Biochemist: The target is bacterial 2'-deoxynucleoside 5'-phosphate N-hydrolase 1: MKVFLSAAITSGRREYVEAVRAIAQALREEGVEVLNERVADSTFPQPSVDRARALREVAQWLQEADALVAEATISSTGVGCELTTVQMRGRPVLLLYDAHFGFRISDWVLHHPDSKVVSRPYRDLPELAEEVRRFVRQLRGQES

The starting design is an 85-residue minibinder: MSEVQRLFLRQMRRLLAILTPEQKEVHWAHLREMPAEVKKVYAANGPNDEDKRRAFREFYEKLLADFGADSEVGALLEKNIKELQ

A model of the two together, with the target as the first chain:
């Protein structure tokens, strides 16, 4: 099972990098191959990164992904495009957001019209990790 | 994320570090109520820093009323409110 990890990376400050790491760790602990795991690295993207190559890698991973998990608190064009690409392939999407900022989360995240796109608040990192584990276990319960 | 929202995030993380489990449930109950009122402000006038500051101060004032000023939590809440003036 391959899961694409999505997160906003264009902020000059990575306020949610710890949450992204916790998602990645929970996915690995469930035995999932984590695609795009480099977004959990607080130094990514480094200035030396070949941007065109990096985007080609993302495009490839989005076609390989069985599901997507995103940290969605910060609005991001990249996250929006990535989740939609996976959703349009008919694959499950989990959108996780900081409960402190529920008042500012886009209606598109909170009320996505596709039932395969599910959003969940988290109050702390243990709760976040448990939502990720539950999502993976539900996907495995659907494998036949 | 705006500077005011970054301040609120830092304030919340400091507060949650000292709350008891029971106090955390009170905190989350008040936070669940806030999104509707804040969305009304965004829809009508668009968000500005003063509206955000006021919404965040009101949230802390509700917690302060529940937890009391004569505590470590109360002192931190009063500090947080003052930082949002």
């Amino acid at each position: 099972m391959k899961v694409f990890l999505s997160a906003a990376i264009t902020s000059g400050r990575r306020e949610y990098v710890e949450a992204v790491r916790a998602i990645a760790q929970a996915l690995r602990e469930e035995g999932v191959e984590v695609l795009n795991e480099r977004v959990a690295d607080s130094t990514f993207p480094q200035p030396s990164v070949d941007r065109a190559r990096a985007l080609r890698e993302v495009a490839q991973w989005l076609q390989e992904a069985d599901a997507l998990v995103a940290e969605a608190t910060i609005s991001s064009t990249g996250v929006g495009c990535e989740l939609t690409t996976v959703q349009m392939r008919g694959r499950p999407v989990l959108l996780l957001y900081d409960a402190h900022f529920g008042f500012r989360i886009s209606d598109w995240v909170l009320h996505h019209p596709d039932s395969k796109v599910v959003s969940r608040p988290y109050r702390d990192l243990p709760e976040l990790a448990e939502e990720v584990r539950r999502f993976v276990r539900q996907l495995r319960g659907q494998e036949s | 994320m705006s500077e005011v929202q970054r301040l609120f995030l830092r304030q919340m993380r400091r507060l949650l570090a000292i709350l008891t489990p029971e106090q955390k449930e009170v905190h989350w109950a008040h936070l669940r109520e806030m999104p509707a009122e804040v969305k009304k402000v965004y829809a009508a006038n668009g968000p500005n820093d003063e509206d955000k500051r006021r919404a965040f101060r009101e949230f802390y004032e509700k917690l302060l009323a529940d937890f009391g000023a004569d505590s470590e939590v109360g002192a931190l809440l009063e500090k947080n409110i003052k930082e949002l003036q």

Structural biologist: All structures and binding effects here are model predictions, not experimental findings.

Biochemist: Does the binder mutation pair R13H+W28Y leave binding better or worse than at the start?

Structural biologist: Worse, by prediction. These positions lie in helices 1 and 2, but neither design docks reliably, so contacts cannot explain why. The start remains the running best.

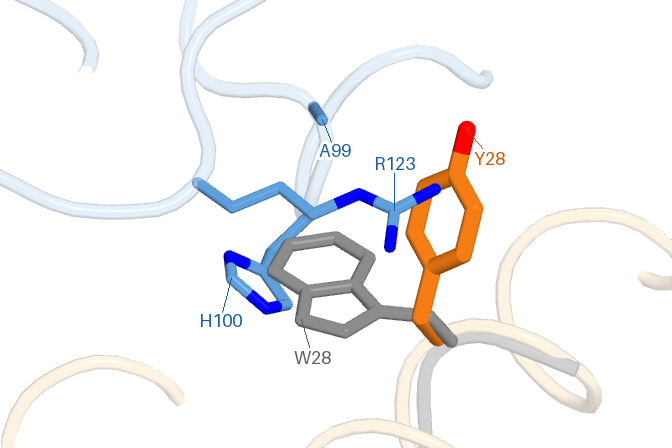
W28Y near target A99, H100 and R123, with the old binder overlaid on the new pose, the old side chain gray, the new orange and target residues blue. In every panel, a dashed line is a polar contact in that particular model; the discussion ignores those that don't recur across predictions.

Biochemist: In what direction, if any, would E25Q move binding?

Structural biologist: Downward, in the model. It removes a negative charge from helix 2, but without a dependable pose the cause is unclear. E25 stays.

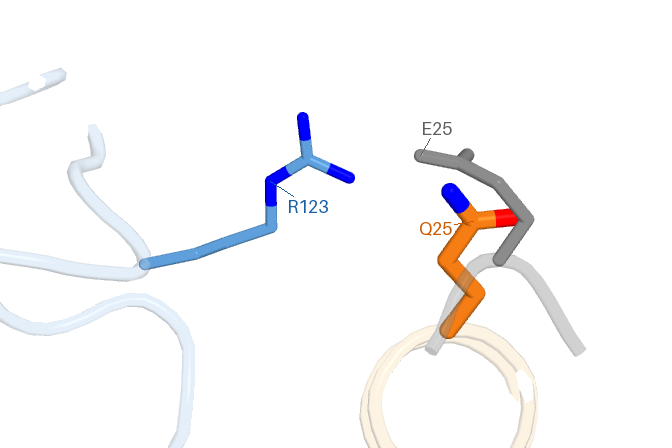
E25Q with target R123.

Biochemist: Is P35N+K52D neutral for binding?

Structural biologist: No, it's predicted to be strongly beneficial, and both mutations carry forward. The binder now docks convincingly. Its N35, in helix 2, hydrogen-bonds to the backbone of target A99 and rests against G102, while D52 in binder helix 3 makes no lasting contact. Trading a helix-straining proline for a hydrogen-bond donor plausibly helps, though this step doesn't separate the mutations.

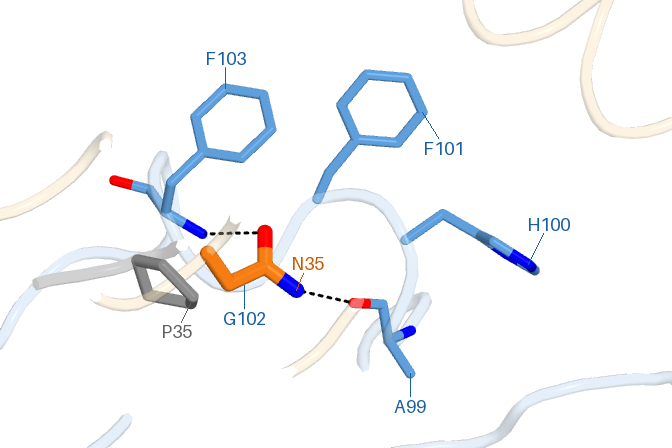
P35N with target A99, H100, F101, G102 and F103.

Biochemist: What is expected of F8V+N35F relative to the running best?

Structural biologist: Likely much impaired binding. Binder F8, in helix 1, lies against target F101. Valine shortens that reach, phenylalanine at 35 cannot supply the amide's hydrogen bond, and no reliable pose survives. Either could be responsible, and neither stays.

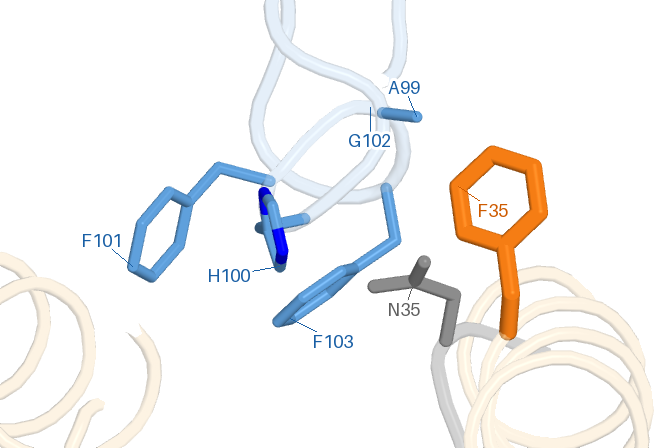
N35F with target A99 through F103.

Biochemist: What's the verdict on H27I+K39D?

Structural biologist: Unfavourable, with far weaker predicted binding, so both are dropped. In binder helix 2, H27 grazes target H100 and K39 leans on target F103. The variant has no trustworthy pose. Short, charged aspartate may cover that ring poorly, but isoleucine could share the blame.

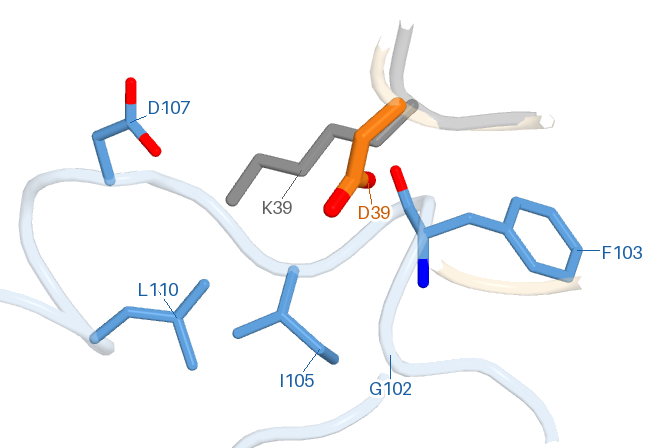
K39D overlaid on the earlier pose, with target G102, F103, I105, D107 and L110.

Biochemist: Tell me whether M1W+Y42L binds better or worse than the running best.

Structural biologist: Far worse, in the prediction. At the binder's N-terminus, tryptophan keeps methionine's contacts with target I74, F101 and R104, adding Y16 and T73. In helix 2, however, L42 hardly reaches target F103, which tyrosine covers, and binder N35 loses its packing on target G102. The extra contacts apparently cannot compensate, and neither mutation is kept.

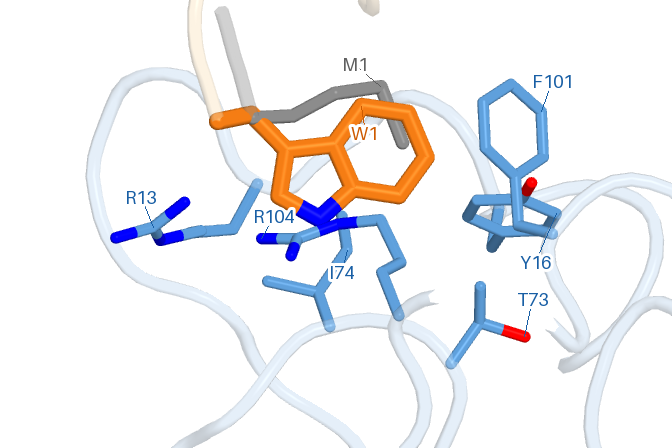
M1W with target R13, Y16, T73, I74, F101 and R104.

Biochemist: Which way, if any, would R6F+W28Y move binding?

Structural biologist: Predicted binding stays about level, and the running best stands. In binder helix 1, position 6 trades a salt bridge with target E15 for packing against target R13 and E15. Binder Y28 touches target A99 and R123 as tryptophan does, so another aromatic seems tolerable in this background.

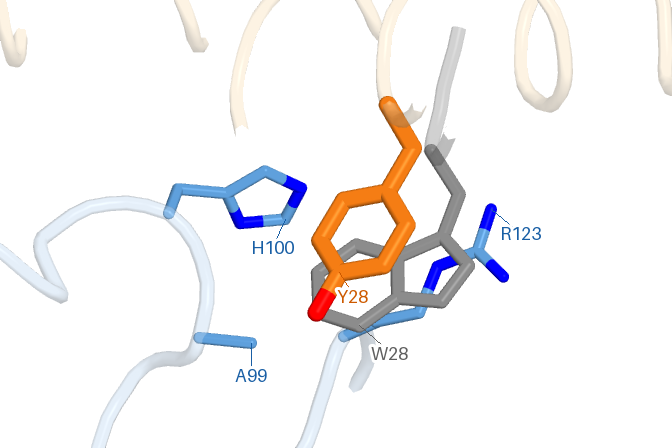
W28Y with target A99, H100 and R123.

Biochemist: Is L9V+R13Y a neutral change?

Structural biologist: No, it's modelled as very detrimental and is discarded. In binder helix 1, L9 spans target E15, Y16 and F101, whereas the shorter valine reaches only F101. Binder position 13 swaps a hydrogen bond to the target's E15 backbone for one to D98, plus contact with F101. Binder F8 gains target F103 while binder M1 loses target F101, suggesting the helix settles differently.

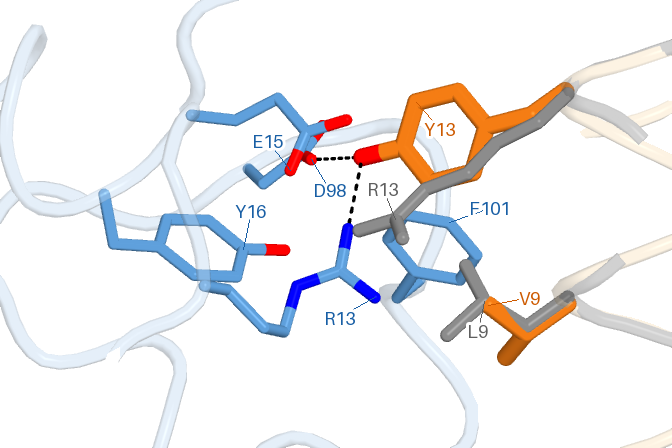
L9V+R13Y, with the old binder overlaid on the new pose, beside target R13, E15, Y16, D98 and F101.

Biochemist: Give me the expected outcome of N35Y.

Structural biologist: Likely severely impaired, so N35 stays. Tyrosine hydrogen-bonds to the backbone of target H100, F101 and G102 and packs along H100 to F103. Yet the bond to target A99 goes, binder F8 leaves target F101, and binder M34 leaves target F103. I infer that a bulky ring here displaces its neighbours, which also fits the N35F variant.

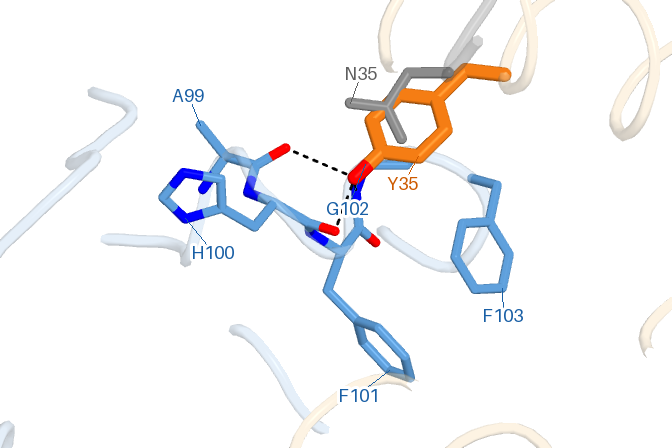
N35Y with target A99 through F103.

Biochemist: What's the verdict on M12A?

Structural biologist: Favourable: computed binding improves greatly, making this the running best. Alanine in helix 1 still touches target H100. Binder F8 now packs against that histidine, binder H27 hydrogen-bonds to it, and binder N35 exchanges packing on target G102 for a bond to its backbone. Binder L16 and W28 lose their packing on target H100 and A99 respectively. Methionine probably crowds the histidine, and alanine allows a closer fit.

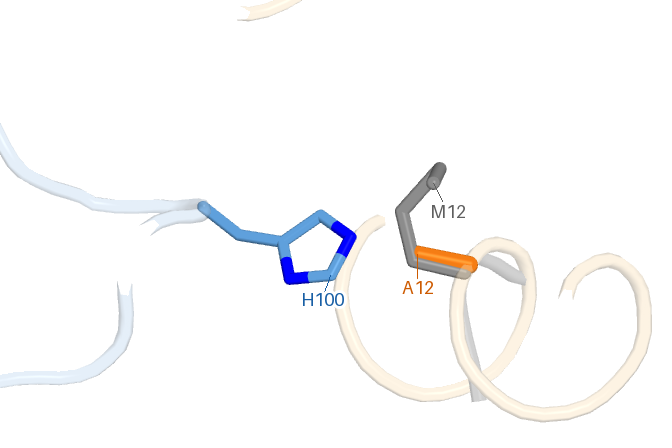
M12A with target H100.

Biochemist: Does L16I+V38M leave binding better or worse?

Structural biologist: Neither; predicted binding looks about equal, so the pair isn't adopted. Position 16 in helix 1 gives up only a faint contact with target H100, and methionine in helix 2 meets target F103 as valine does. Changes elsewhere, including binder Q5 reaching that ring, bring no clear net gain.

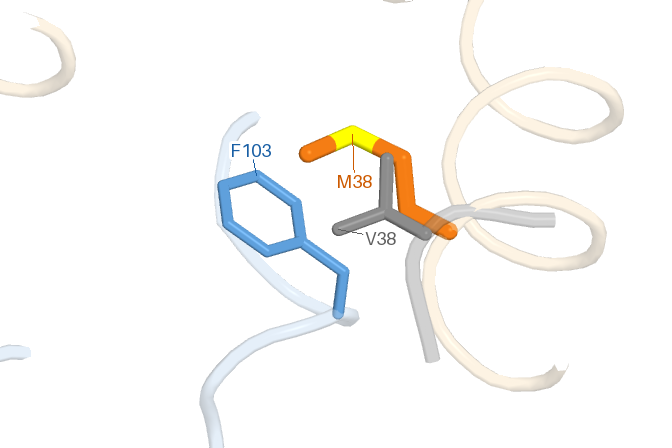
V38M with target F103.

Biochemist: In what direction would F8G+A12V move binding?

Structural biologist: Sharply downward, the model predicts, so neither stays. Glycine removes the ring lying against target H100 and F101, and tends to destabilize helices. Valine still meets target H100 but may crowd it again. Binder N35 also loses its bond to target G102, and new packing by binder K39 and F56 doesn't rescue the pair.

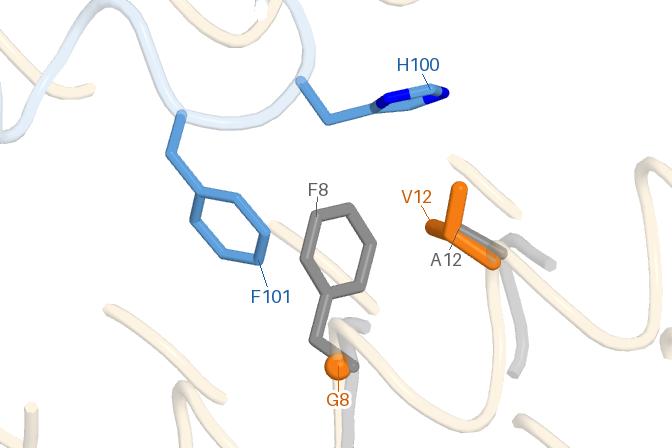
F8G+A12V with target H100 and F101.

Biochemist: Is W28R neutral as far as binding goes?

Structural biologist: No, it's predicted to be highly detrimental. Binder W28 rests against target H100 and R123, and with arginine the complex has no reliable pose. Losing the aromatic face and placing a positive charge near target R123 could both contribute. Tryptophan stays.

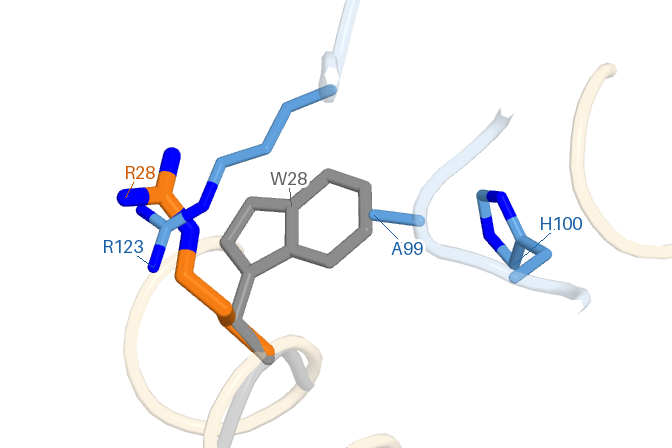
W28R overlaid on the earlier pose, with target A99, H100 and R123.

Biochemist: How is R32D+V38Q expected to compare with the running best?

Structural biologist: Likely improved, and both helix 2 mutations carry forward. Binder R32 sits close to the similarly charged target R123, whereas aspartate just brushes it. Glutamine preserves the contact with target F103. Binder N35 regains packing on target G102, and target R104 gains binder Y42 while losing binder M1. Relieved repulsion is a reasonable explanation, although neither mutation is tested alone.

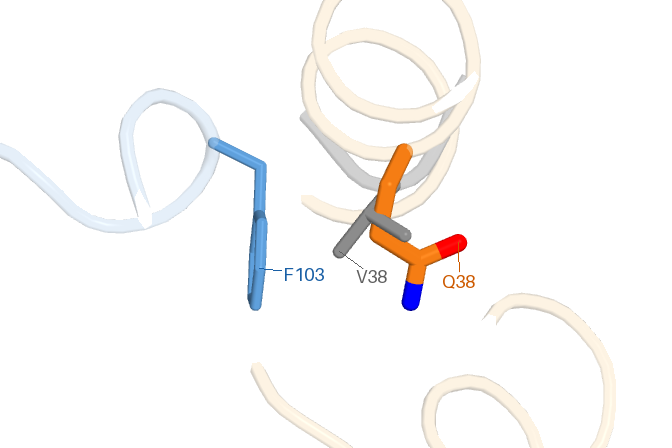
V38Q with target F103.

Biochemist: And the verdict on F8I?

Structural biologist: Unfavourable, with weaker modelled binding, so F8 stays. Isoleucine keeps target F101 but misses H100. Hydrogen bonds from binder Q5 to target R104 and from binder H27 to target H100 also vanish, despite some new packing elsewhere. Hydrophobicity alone seems insufficient without the ring's reach.

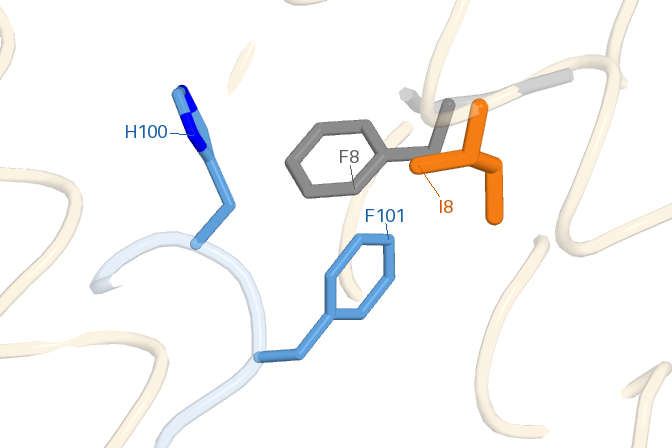
F8I with target H100 and F101.

Biochemist: Tell me whether R6D+A12Q binds better or worse.

Structural biologist: Worse, by prediction, so it's set aside. Binder R6 pairs with target E15 while lying near the positive target R13. Aspartate reverses that attraction and repulsion, and binder E3 loses its own bridge to target R13. Binder Q12 adds a hydrogen bond to target H100, but binder F8 loses that histidine and binder L9 loses target Y16. Altered charge pairing, renewed crowding or both may be responsible.

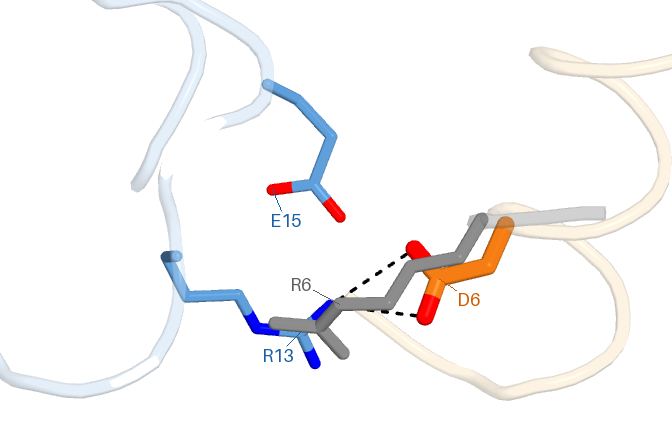
R6D with target R13 and E15.

Biochemist: Which design ranks best overall?

Structural biologist: The one carrying M12A+R32D+P35N+V38Q+K52D, with a confident interface and far better predicted binding than the start: MSEVQRLFLRQARRLLAILTPEQKEVHWAHLDEMNAEQKKVYAANGPNDEDDRRAFREFYEKLLADFGADSEVGALLEKNIKELQ

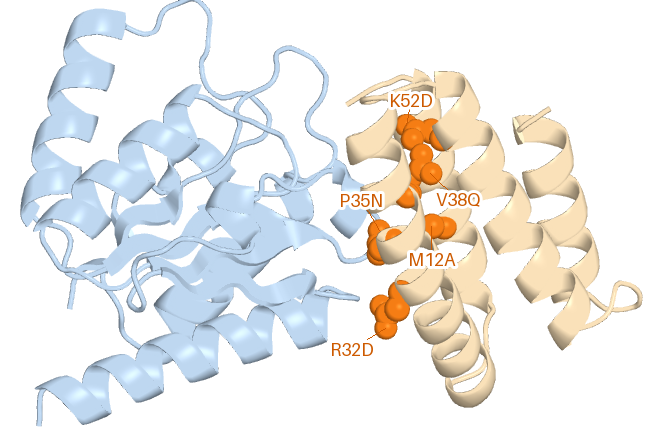
The final complex, with the target pale blue, the binder pale orange and side chains differing from the start as orange spheres.

Biochemist: So what does this target want from a binder?

Structural biologist: The predictions favour helices 1 and 2 fitting closely around the target's A99 to R104 stretch. On the binder, that means phenylalanine at 8 spanning target H100 and F101, a small residue at 12, and an aromatic at 28 against target H100 and R123. A compact asparagine at 35 bonds to the target backbone.

Binder L9 reaches target Y16, while binder K39 and Y42 cover target F103, with K39 also bridging to target D107, though the evidence for these comes from paired mutations. Position 38 appears to accept varied side chains, and 32 seems better without a positive charge. The predictions argue against bulk at 12 or 35, shrinking 8, and arginine at 28. They also disfavour adding contacts at the expense of the neighbours' fit.